The target is an esterase from Cyanophyceae; the sequence shown may be one domain of it.

Target sequence: MTTDWFHYHVRVQPHHTDYAGVVWHGAYVAWMEAARVDCLRSHGTDFADWVAAGVDLPVVDLWLRYRQSLSLGAPVLVKTRLAPRQGVRLVWHYEICHGQTGDTCVLAQVTLVPVAMDNRRILRRLPPSLESVITEISAAAGHRKSGVCHPP

Starting binder sequence: SPVVSYDLVAPLPEGGFLLRLIARYPDGRILRRNIEVHSRVLPDGDVEIRITLEVAADSPKLTLFRVTSAGVLEIELSRRN

Co-folded model of the target and the binder:
């Protein structure tokens, strides 16, 4: 059985666009964050649970490949999945598509590293409840890769 | 929240820019970081961008960049809530 990517829907608003009415990269980054937060929530953890556990998730690497622009008013589908664990890193893959045509507009990868909030040291282990959620999400998504380029 | 400024230091040999970010916190701390923003046009015309940020004990979280098709870089410093 193939496990599908998590889907996050958004519509392009004026504040997502530059002076030419085209979506700017910061909007994509914000949508990607919203998608992974919603994915975590759908598996039983909110970002507040991470904060309560004293864990922060800074982004340490961002890779994007822009293929097509998106314009004001377009429906947008952000697909995301969490890659199998590679040490301490949490690597999220993204496909950002036009919600009506299905065209892939942006491919991306976001790497986060969990740190302790009090001293910002890298956490080699997450609290058990958060570790369980991460394992569940990566197992659910790990059966198939689709449309995501490996960064160089 | 910190007051942030940046300098465009140099172009990168493979494309993109080296930035020096300076964040001045209300408590008097100053953070200085070099940030590499790599960009290139791929053979099929797609644009590839890569930004690597170092984790540091007191770094502000830099979660939002603006790069136009003309290569103009705008940086917003944001905090995760």
């Amino acid at each position: 059985m193939t496990t599908d990517w998590f889907h996050y829907h958004v519509r392009v608003q004026p504040h997502h666009t530059d002076y030419a009415g085209v979506v700017w990269h910061g909007a994509y980054v914000a949508w990607m964050e919203a998608a992974r937060v919603d994915c975590l929530r759908s598996h039983g953890t909110d970002f507040a649970d991470w904060v309560a556990a004293g864990v922060d998730l800074p982004v340490v690497d961002l890779w994007l490949r822009y293929r097509q622009s998106l314009s004001l008013g377009a429906p947008v589908l952000v697909k995301t999945r969490l890659a199998p664990r590679q040490g301490v890193r949490l690597v999220w893959h993204y496909e950002i598509c036009h919600g009506q045509t299905g065209d892939t507009c942006v491919l991306a990868q976001v790497t986060l590293v969990p740190v302790a909030m009090d001293n910002r040291r890298i956490l080699r282990r997450l609290p058990p409840s958060l570790e369980s959620v991460i394992t569940e999400i990566s197992a659910a998504a790990g059966h198939r890769k689709s449309g995501v380029c490996h960064p160089p | 929240s910190p007051v942030v400024s940046y300098d465009l230091v140099a172009p990168l040999p493979e494309g993109g820019f080296l930035l020096r970010l300076i964040a001045r916190y209300p408590d008097g701390r100053i953070l200085r970081r070099n940030i590499e923003v790599h960009s290139r046009v791929l053979p099929d015309g797609d644009v590839e961008i890569r930004i690597t940020l170092e984790v540091a004990a007191d770094s502000p979280k830099l979660t939002l960049f603006r790069v136009t098709s003309a290569g103009v870089l705008e940086i917003e410093l944001s905090r995760r809530n």

Every structure and every outcome described here is computed, and none has been checked by experiment.

## F17L and V47I

The starting binder is the first reference, the design each new one is compared with. This design makes two swaps: F17L in strand 2 and V47I in strand 4. Predicted binding is unchanged, so the reference stays as it is. Binder residue 17 has no steady target contact with either side chain. V47 packs against target Y66 and pairs with it through a backbone hydrogen bond; I47 keeps that bond but not the steady packing. Both swaps exchange one hydrophobic side chain for another, which may be why so little changes.

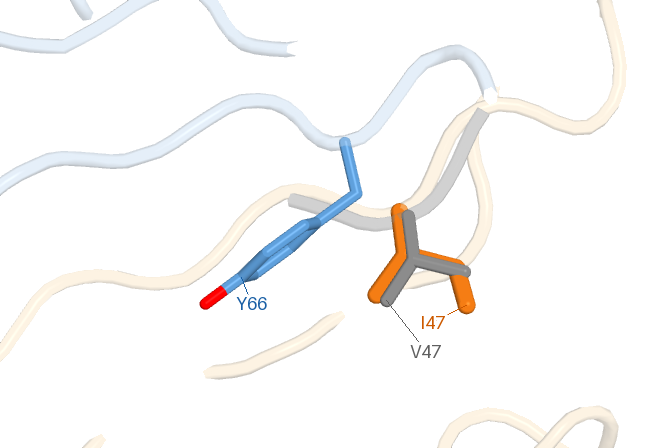
V47I beside target Y66, with the old side chain in gray, the new one in orange and the target in blue. Throughout, dashed lines are the polar contacts of just the one model drawn; only those that persist from model to model count as bonds in the text.

## V47P, I51F and L53I

Three swaps fall along strand 4 of the binder: V47P, I51F and L53I. Together they are predicted to be severely damaging, and the reference is kept. In the reference, these three residues make backbone hydrogen bonds with target Y66, L62 and V60 respectively. The new design has no reliably predicted placement, so its contacts cannot be read. Proline has no backbone N–H to offer a hydrogen bond, so V47P probably contributes, but the three swaps are not separated.

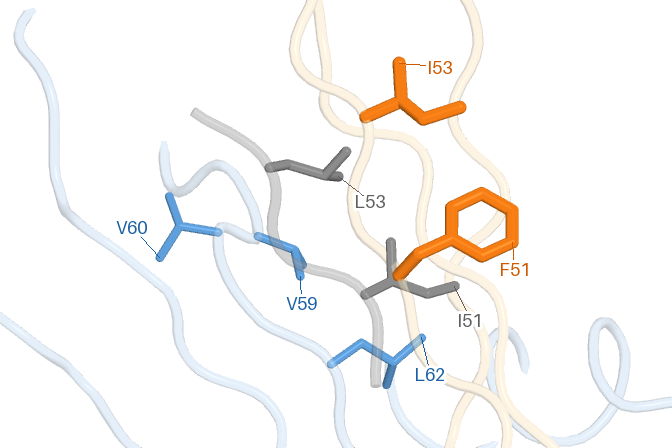
I51F and L53I near target V59, V60 and L62, with the variant laid onto the earlier design's pose.

## R66F

This design has a single swap, R66F, in strand 5 of the binder. It neither outperforms nor underperforms the reference in silico, and R66 is retained. The change is drastic on paper, from a positive charge to an aromatic ring. Yet neither side chain has a steady target contact, which plausibly explains the flat result, although the binder's predicted placement shifts somewhat.

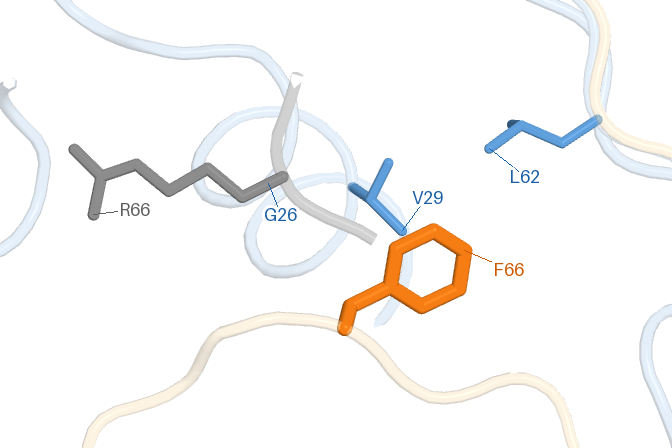
R66F near target G26, V29 and L62, with the old binder laid onto the new pose.

## R50M

R50M swaps a charged side chain for a flexible, uncharged one in the middle of strand 4. It is predicted to destabilize the complex, and the reference keeps R50. There, R50 forms a salt bridge with target D61 and packs on target W63. Methionine could still offer hydrophobic contact, but it has no charge to pair with D61, a likely reason for the loss. The interface of the new design is not predicted with confidence, so its replacement contacts are unknown.

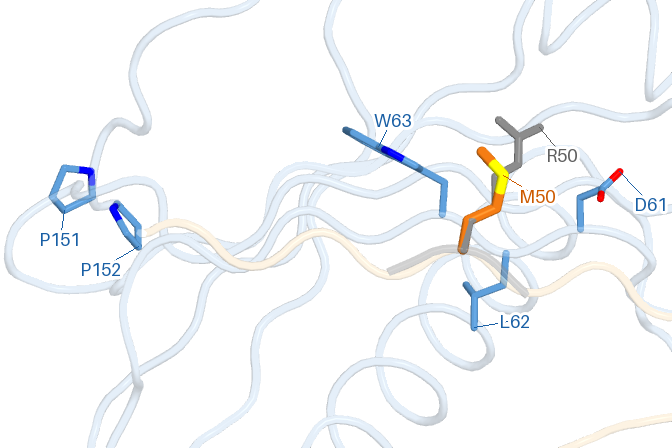
R50M near target D61, L62, W63, P151 and P152.

## R50F

The same position is now given an aromatic ring: R50F, again a single swap. This design underperforms the reference in silico, so R50 stays. Phenylalanine might seem a good partner for target W63, but like methionine it cannot replace the arginine's salt bridge with target D61. That shared deficit fits both results at this position. Here too, the predicted placement is too uncertain to show what the new side chain touches.

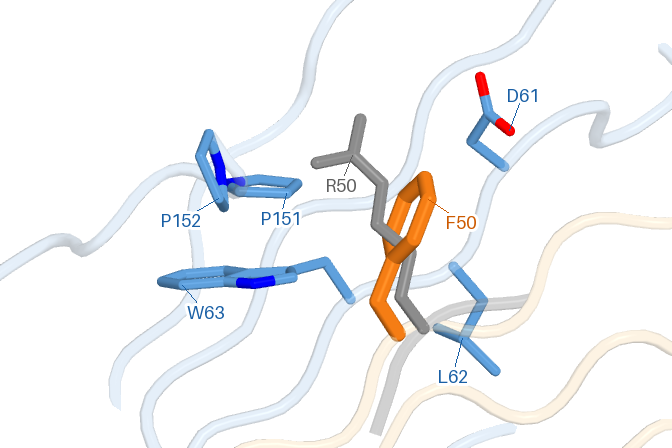
R50F near target D61, L62, W63, P151 and P152.

## L21Q, V47I and L53A

Three swaps come together: L21Q in strand 2, and V47I and L53A in strand 4. The combination is predicted to be advantageous, and all three swaps carry forward into a new reference. Residue 21 has no steady target contact before or after. I47 keeps the backbone hydrogen bond with target Y66, and A53 keeps the one with target V60, though both lose side-chain packing there. The binder's placement also shifts. These contacts do not explain the gain, and it cannot be assigned to any one swap.

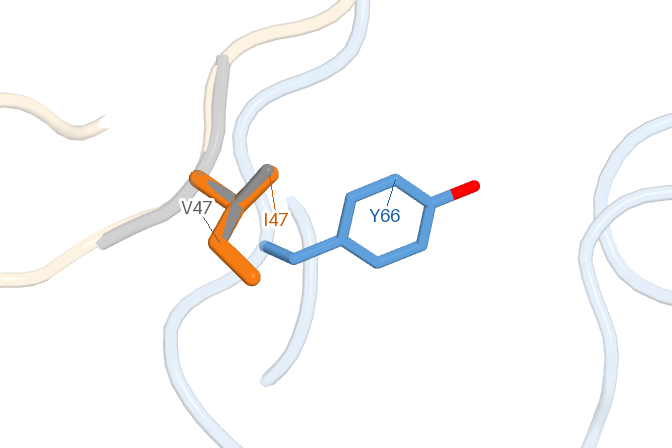
V47I beside target Y66.

## R80K

R80K is a swap in the loop at the binder's C-terminal end, exchanging one positively charged side chain for another. It is predicted to be tolerated, with no real difference from the reference, which keeps R80. Neither residue has a steady target contact. With the charge preserved and no contact to disturb, a neutral result is unsurprising.

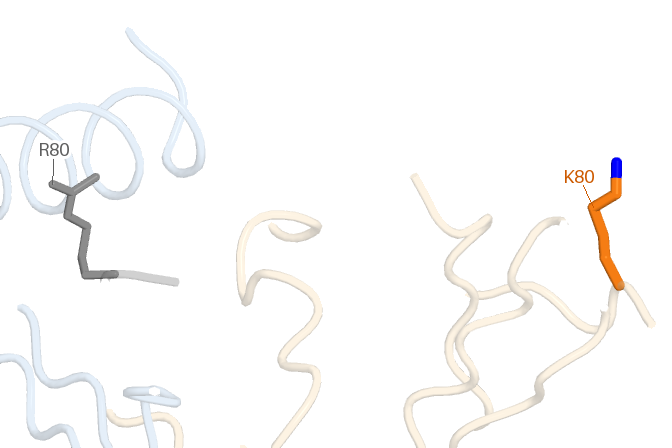
R80K, with the old binder laid onto the new pose and no target residue close enough to be drawn.

## E48Y, A53H and A57L

This design combines E48Y and A53H in strand 4 with A57L in the following loop. The modelled interaction gets weaker, and none of the swaps is kept. E48 hydrogen-bonds to target W63 and packs on it; Y48 keeps only the packing. H53 adds a side-chain hydrogen bond to the backbone of target V59, while residue 57 keeps its backbone hydrogen bond to target R120. Elsewhere, binder I51 loses its packing on target L62. Losing the acidic group at 48 may contribute, but the swaps are not tested apart.

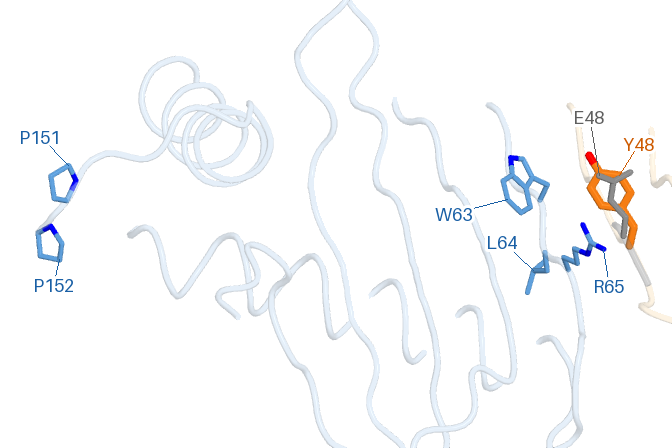
E48Y near target W63, L64, R65, P151 and P152.

## A23L, D46E and A53I

The swaps here are A23L in strand 2, with D46E and A53I in strand 4. As a set they are predicted to be strongly damaging, so the reference is unchanged. Residue 23 has no steady target contact in the reference. D46 forms salt bridges with target R65 and R67, and A53 pairs with target V60 through its backbone. The new design yields no dependable interface. D46E preserves the charge but lengthens the side chain; whether that matters more than the other two enlargements cannot be told.

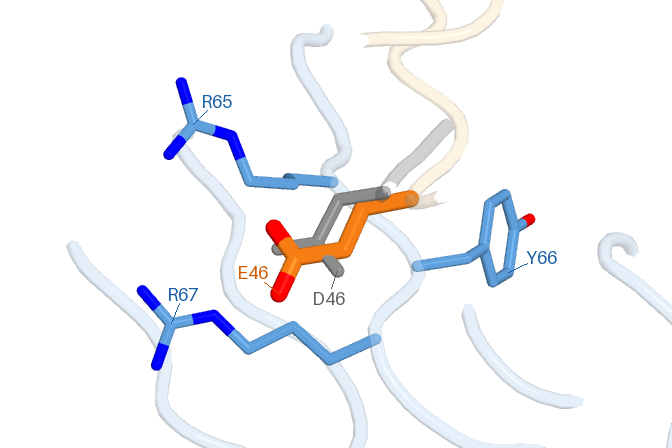
D46E near target R65, Y66 and R67.

## A53Y

A53Y is a single swap from a very small side chain to a large aromatic one in strand 4. Predicted binding is unchanged, and A53 remains in the reference. Y53 packs on target V59 and V60 and retains the backbone hydrogen bond with V60. The binder shifts, however, and R50 loses its packing on target W63. The new contacts may be offset by that loss, giving no net benefit.

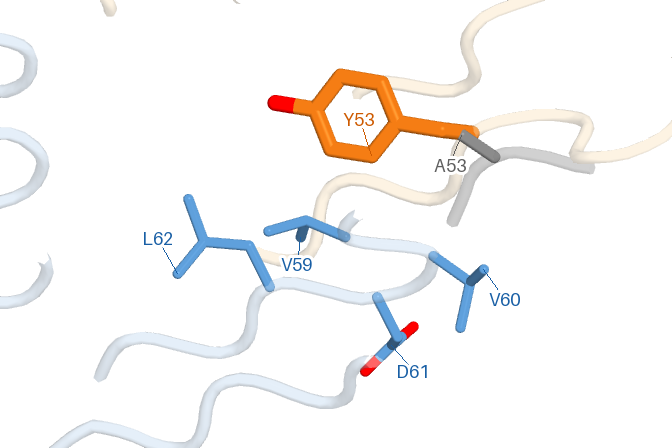
A53Y near target V59, V60, D61 and L62.

## L42R

L42R places a positive charge in strand 3, where the reference has a hydrophobic side chain. The design performs on a par with the reference in silico, and L42 stays. Both residues pack on target R65, but R42 also brings like charge close to it. Binder R66 gains packing on target D18. The repulsion expected at R65 may be balanced by contacts such as this one, though that remains uncertain.

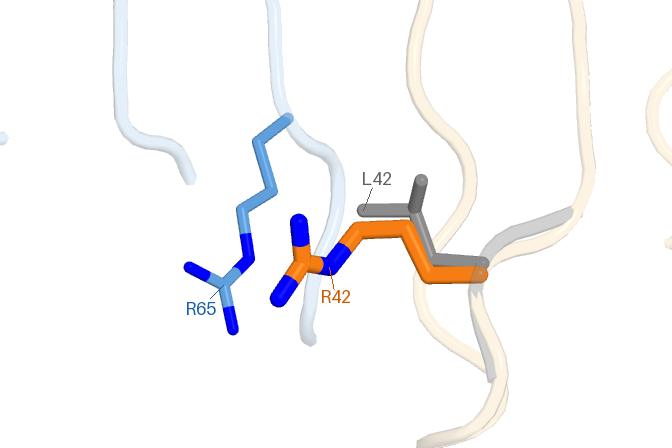
L42R beside target R65.

## I47K

I47K exchanges a hydrophobic side chain for a long, positively charged one in strand 4. It is predicted to be tolerated but brings no improvement, so I47 is kept. K47 retains the backbone hydrogen bond with target Y66 and also packs on that residue. The placement shifts, with new packing by binder V55 on target I122, D58 on R120 and L62 on V59. Lysine's long carbon chain can still pack, which may help it fit here.

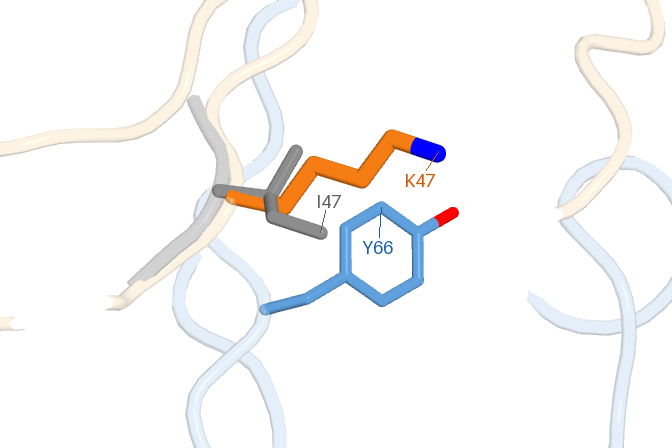
I47K beside target Y66.

## E48Q and R80Y

Two distant positions change together: E48Q in strand 4 and R80Y in the C-terminal loop. Predicted binding is greatly reduced, and the reference retains both original residues. E48 hydrogen-bonds to target W63 and packs on it, whereas R80 has no steady target contact. Glutamine is similar in size to glutamate but lacks its negative charge, a possible factor. R80Y was not tried alone, and the new interface is too uncertain to settle the matter.

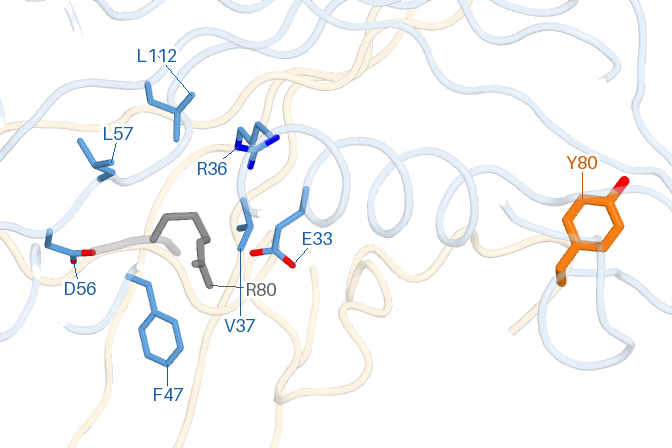
R80Y near target E33, R36, V37, F47, D56, L57 and L112, with the variant laid onto the earlier design's pose.

## D46E and R79Y

D46E in strand 4 returns, this time with R79Y in the C-terminal loop. The pair is predicted to be damaging, and neither swap is kept. E46 still forms salt bridges with target R65 and R67, but loses packing on target Y66. Nearby, binder D44 loses its salt bridge with R65, while I47 gains packing on Y66. Residue 79 has no steady target contact either way. The longer acid may disturb this charged patch, but R79Y could also contribute.

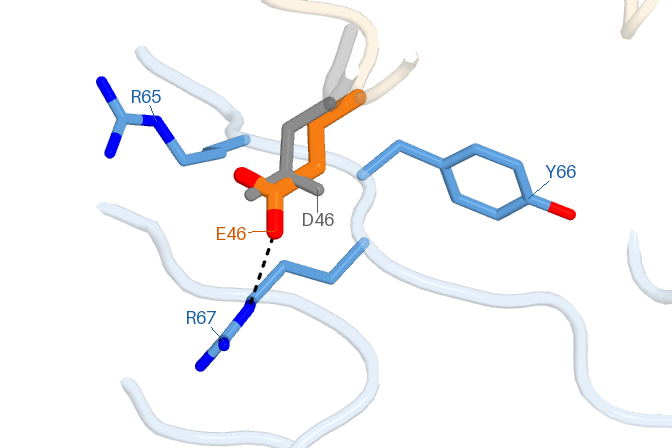
D46E near target R65, Y66 and R67.

## K61P and L64G

K61P and L64G both alter the loop before strand 5. This design outperforms the reference in silico, and both swaps join it. Residue 61 has no steady target contact before or after. L64 packs on target W24, and G64 gives that up, while binder I47 gains packing on target Y66. Proline restricts a loop and glycine loosens one, so a change in loop shape may be involved, but the contacts do not show which swap helps.

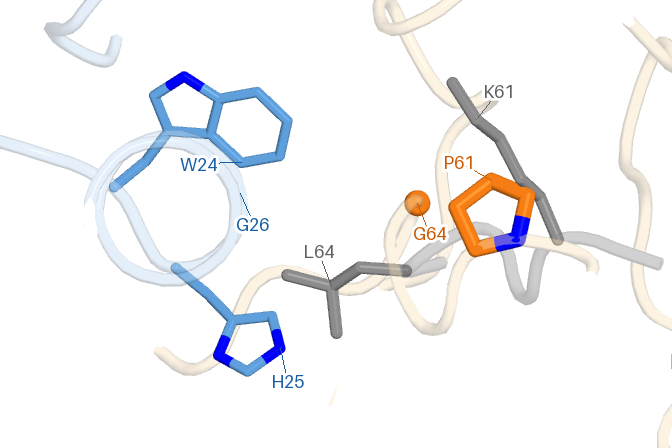
L64G and K61P near target W24, H25 and G26.

## E48D

E48D is a single swap in strand 4 that shortens an acidic side chain while keeping its charge. The design holds level with the reference, which keeps E48. The hydrogen bond and packing with target W63 disappear, and D48 instead forms a salt bridge with target R65. At the same time, binder D44 and D46 lose their salt bridges with R65. One acid seems to take over from two others, a trade that could explain the even result.

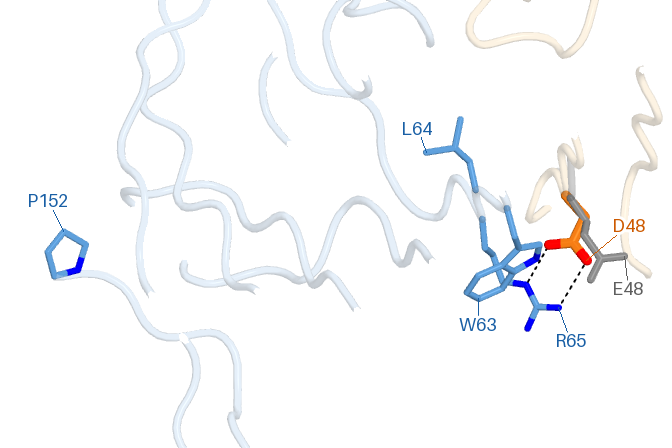
E48D near target W63, L64, R65 and P152.

## S59A

S59A removes a hydroxyl group from the loop after strand 4. This lone swap is predicted to stabilize the complex by a large margin, and it enters the reference. S59 packs on target P58; A59 has only a marginal contact with target D56. Binder D58 gains a backbone hydrogen bond to D56, but D46 loses its salt bridge with target R67, and R29 now lies near the like-charged target R120. These mixed changes do not account for so large a gain.

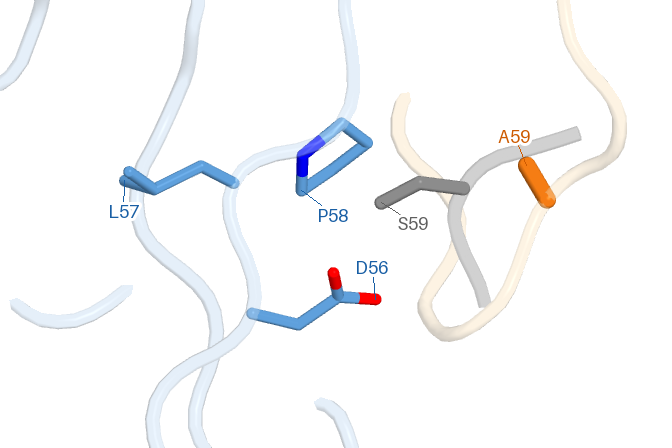
S59A near target D56, L57 and P58.

## E48Y, A59D and V67I

The swaps are E48Y in strand 4, A59D in the loop after it and V67I in strand 5. Together they are predicted to be highly damaging, and the reference stands. Y48 packs on target W63 but lacks the hydrogen bond made by E48. D59 packs on target P58, and I67 preserves both the packing and the backbone hydrogen bond to target H25. Elsewhere, V55 loses packing on target V60 and A57 on R120. A59D puts a negative charge near target D56, a plausible problem, but the blame cannot be divided.

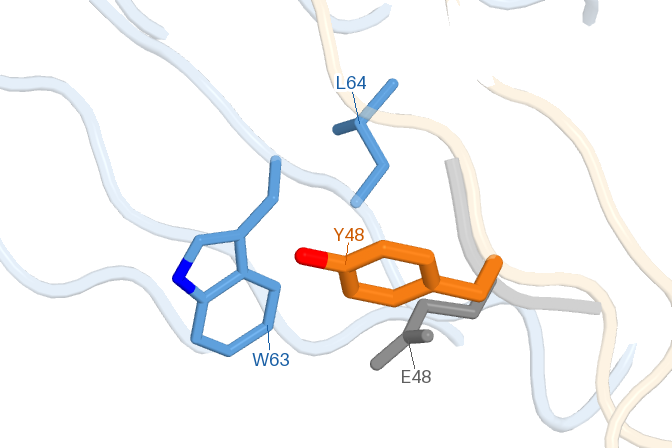
E48Y near target W63 and L64.

The overall best design is therefore the one completed by S59A. It also carries L21Q, V47I, L53A, K61P and L64G, and is predicted to be far better than the start.

Final binder sequence: SPVVSYDLVAPLPEGGFLLRQIARYPDGRILRRNIEVHSRVLPDGDIEIRITAEVAADAPPLTGFRVTSAGVLEIELSRRN

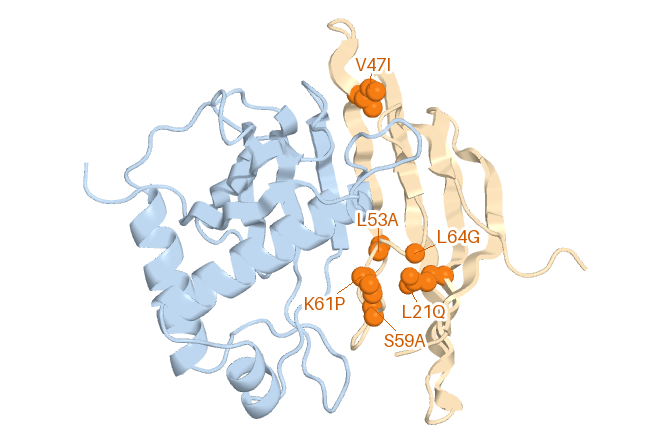
The whole final complex, with the target in pale blue, the binder in pale orange and the side chains that differ from the start as orange spheres.

## What this target wants from a binder

The predictions favor a binder strand that pairs with target residues V60 to Y66. Binder positions 47, 49, 51 and 53 supply the backbone hydrogen bonds. At 47, valine, isoleucine and lysine all appear usable; proline is best avoided, though it was tried only alongside other swaps.

The clearest side-chain need is at 50: keep arginine to face target D61, since two uncharged replacements each do worse alone. Acidic residues at 44 and 46 suit target R65. Aspartate is the safer choice at 46, because both designs with glutamate there fare worse, though never in isolation. At 48, keep an acid: aspartate matches glutamate, while designs with tyrosine or glutamine decline in company with other swaps.

Alanine at 53 belongs to an improved combination, but tyrosine does equally well, so small size is not a proven requirement. At 59, alanine is strongly favored over serine; aspartate is a risk, seen only in a combination. Proline at 61 with glycine at 64 is favored as a pair. Positions 42 and 66 tolerate the single swaps tried, so they offer freedom rather than an evident route to stronger predicted binding.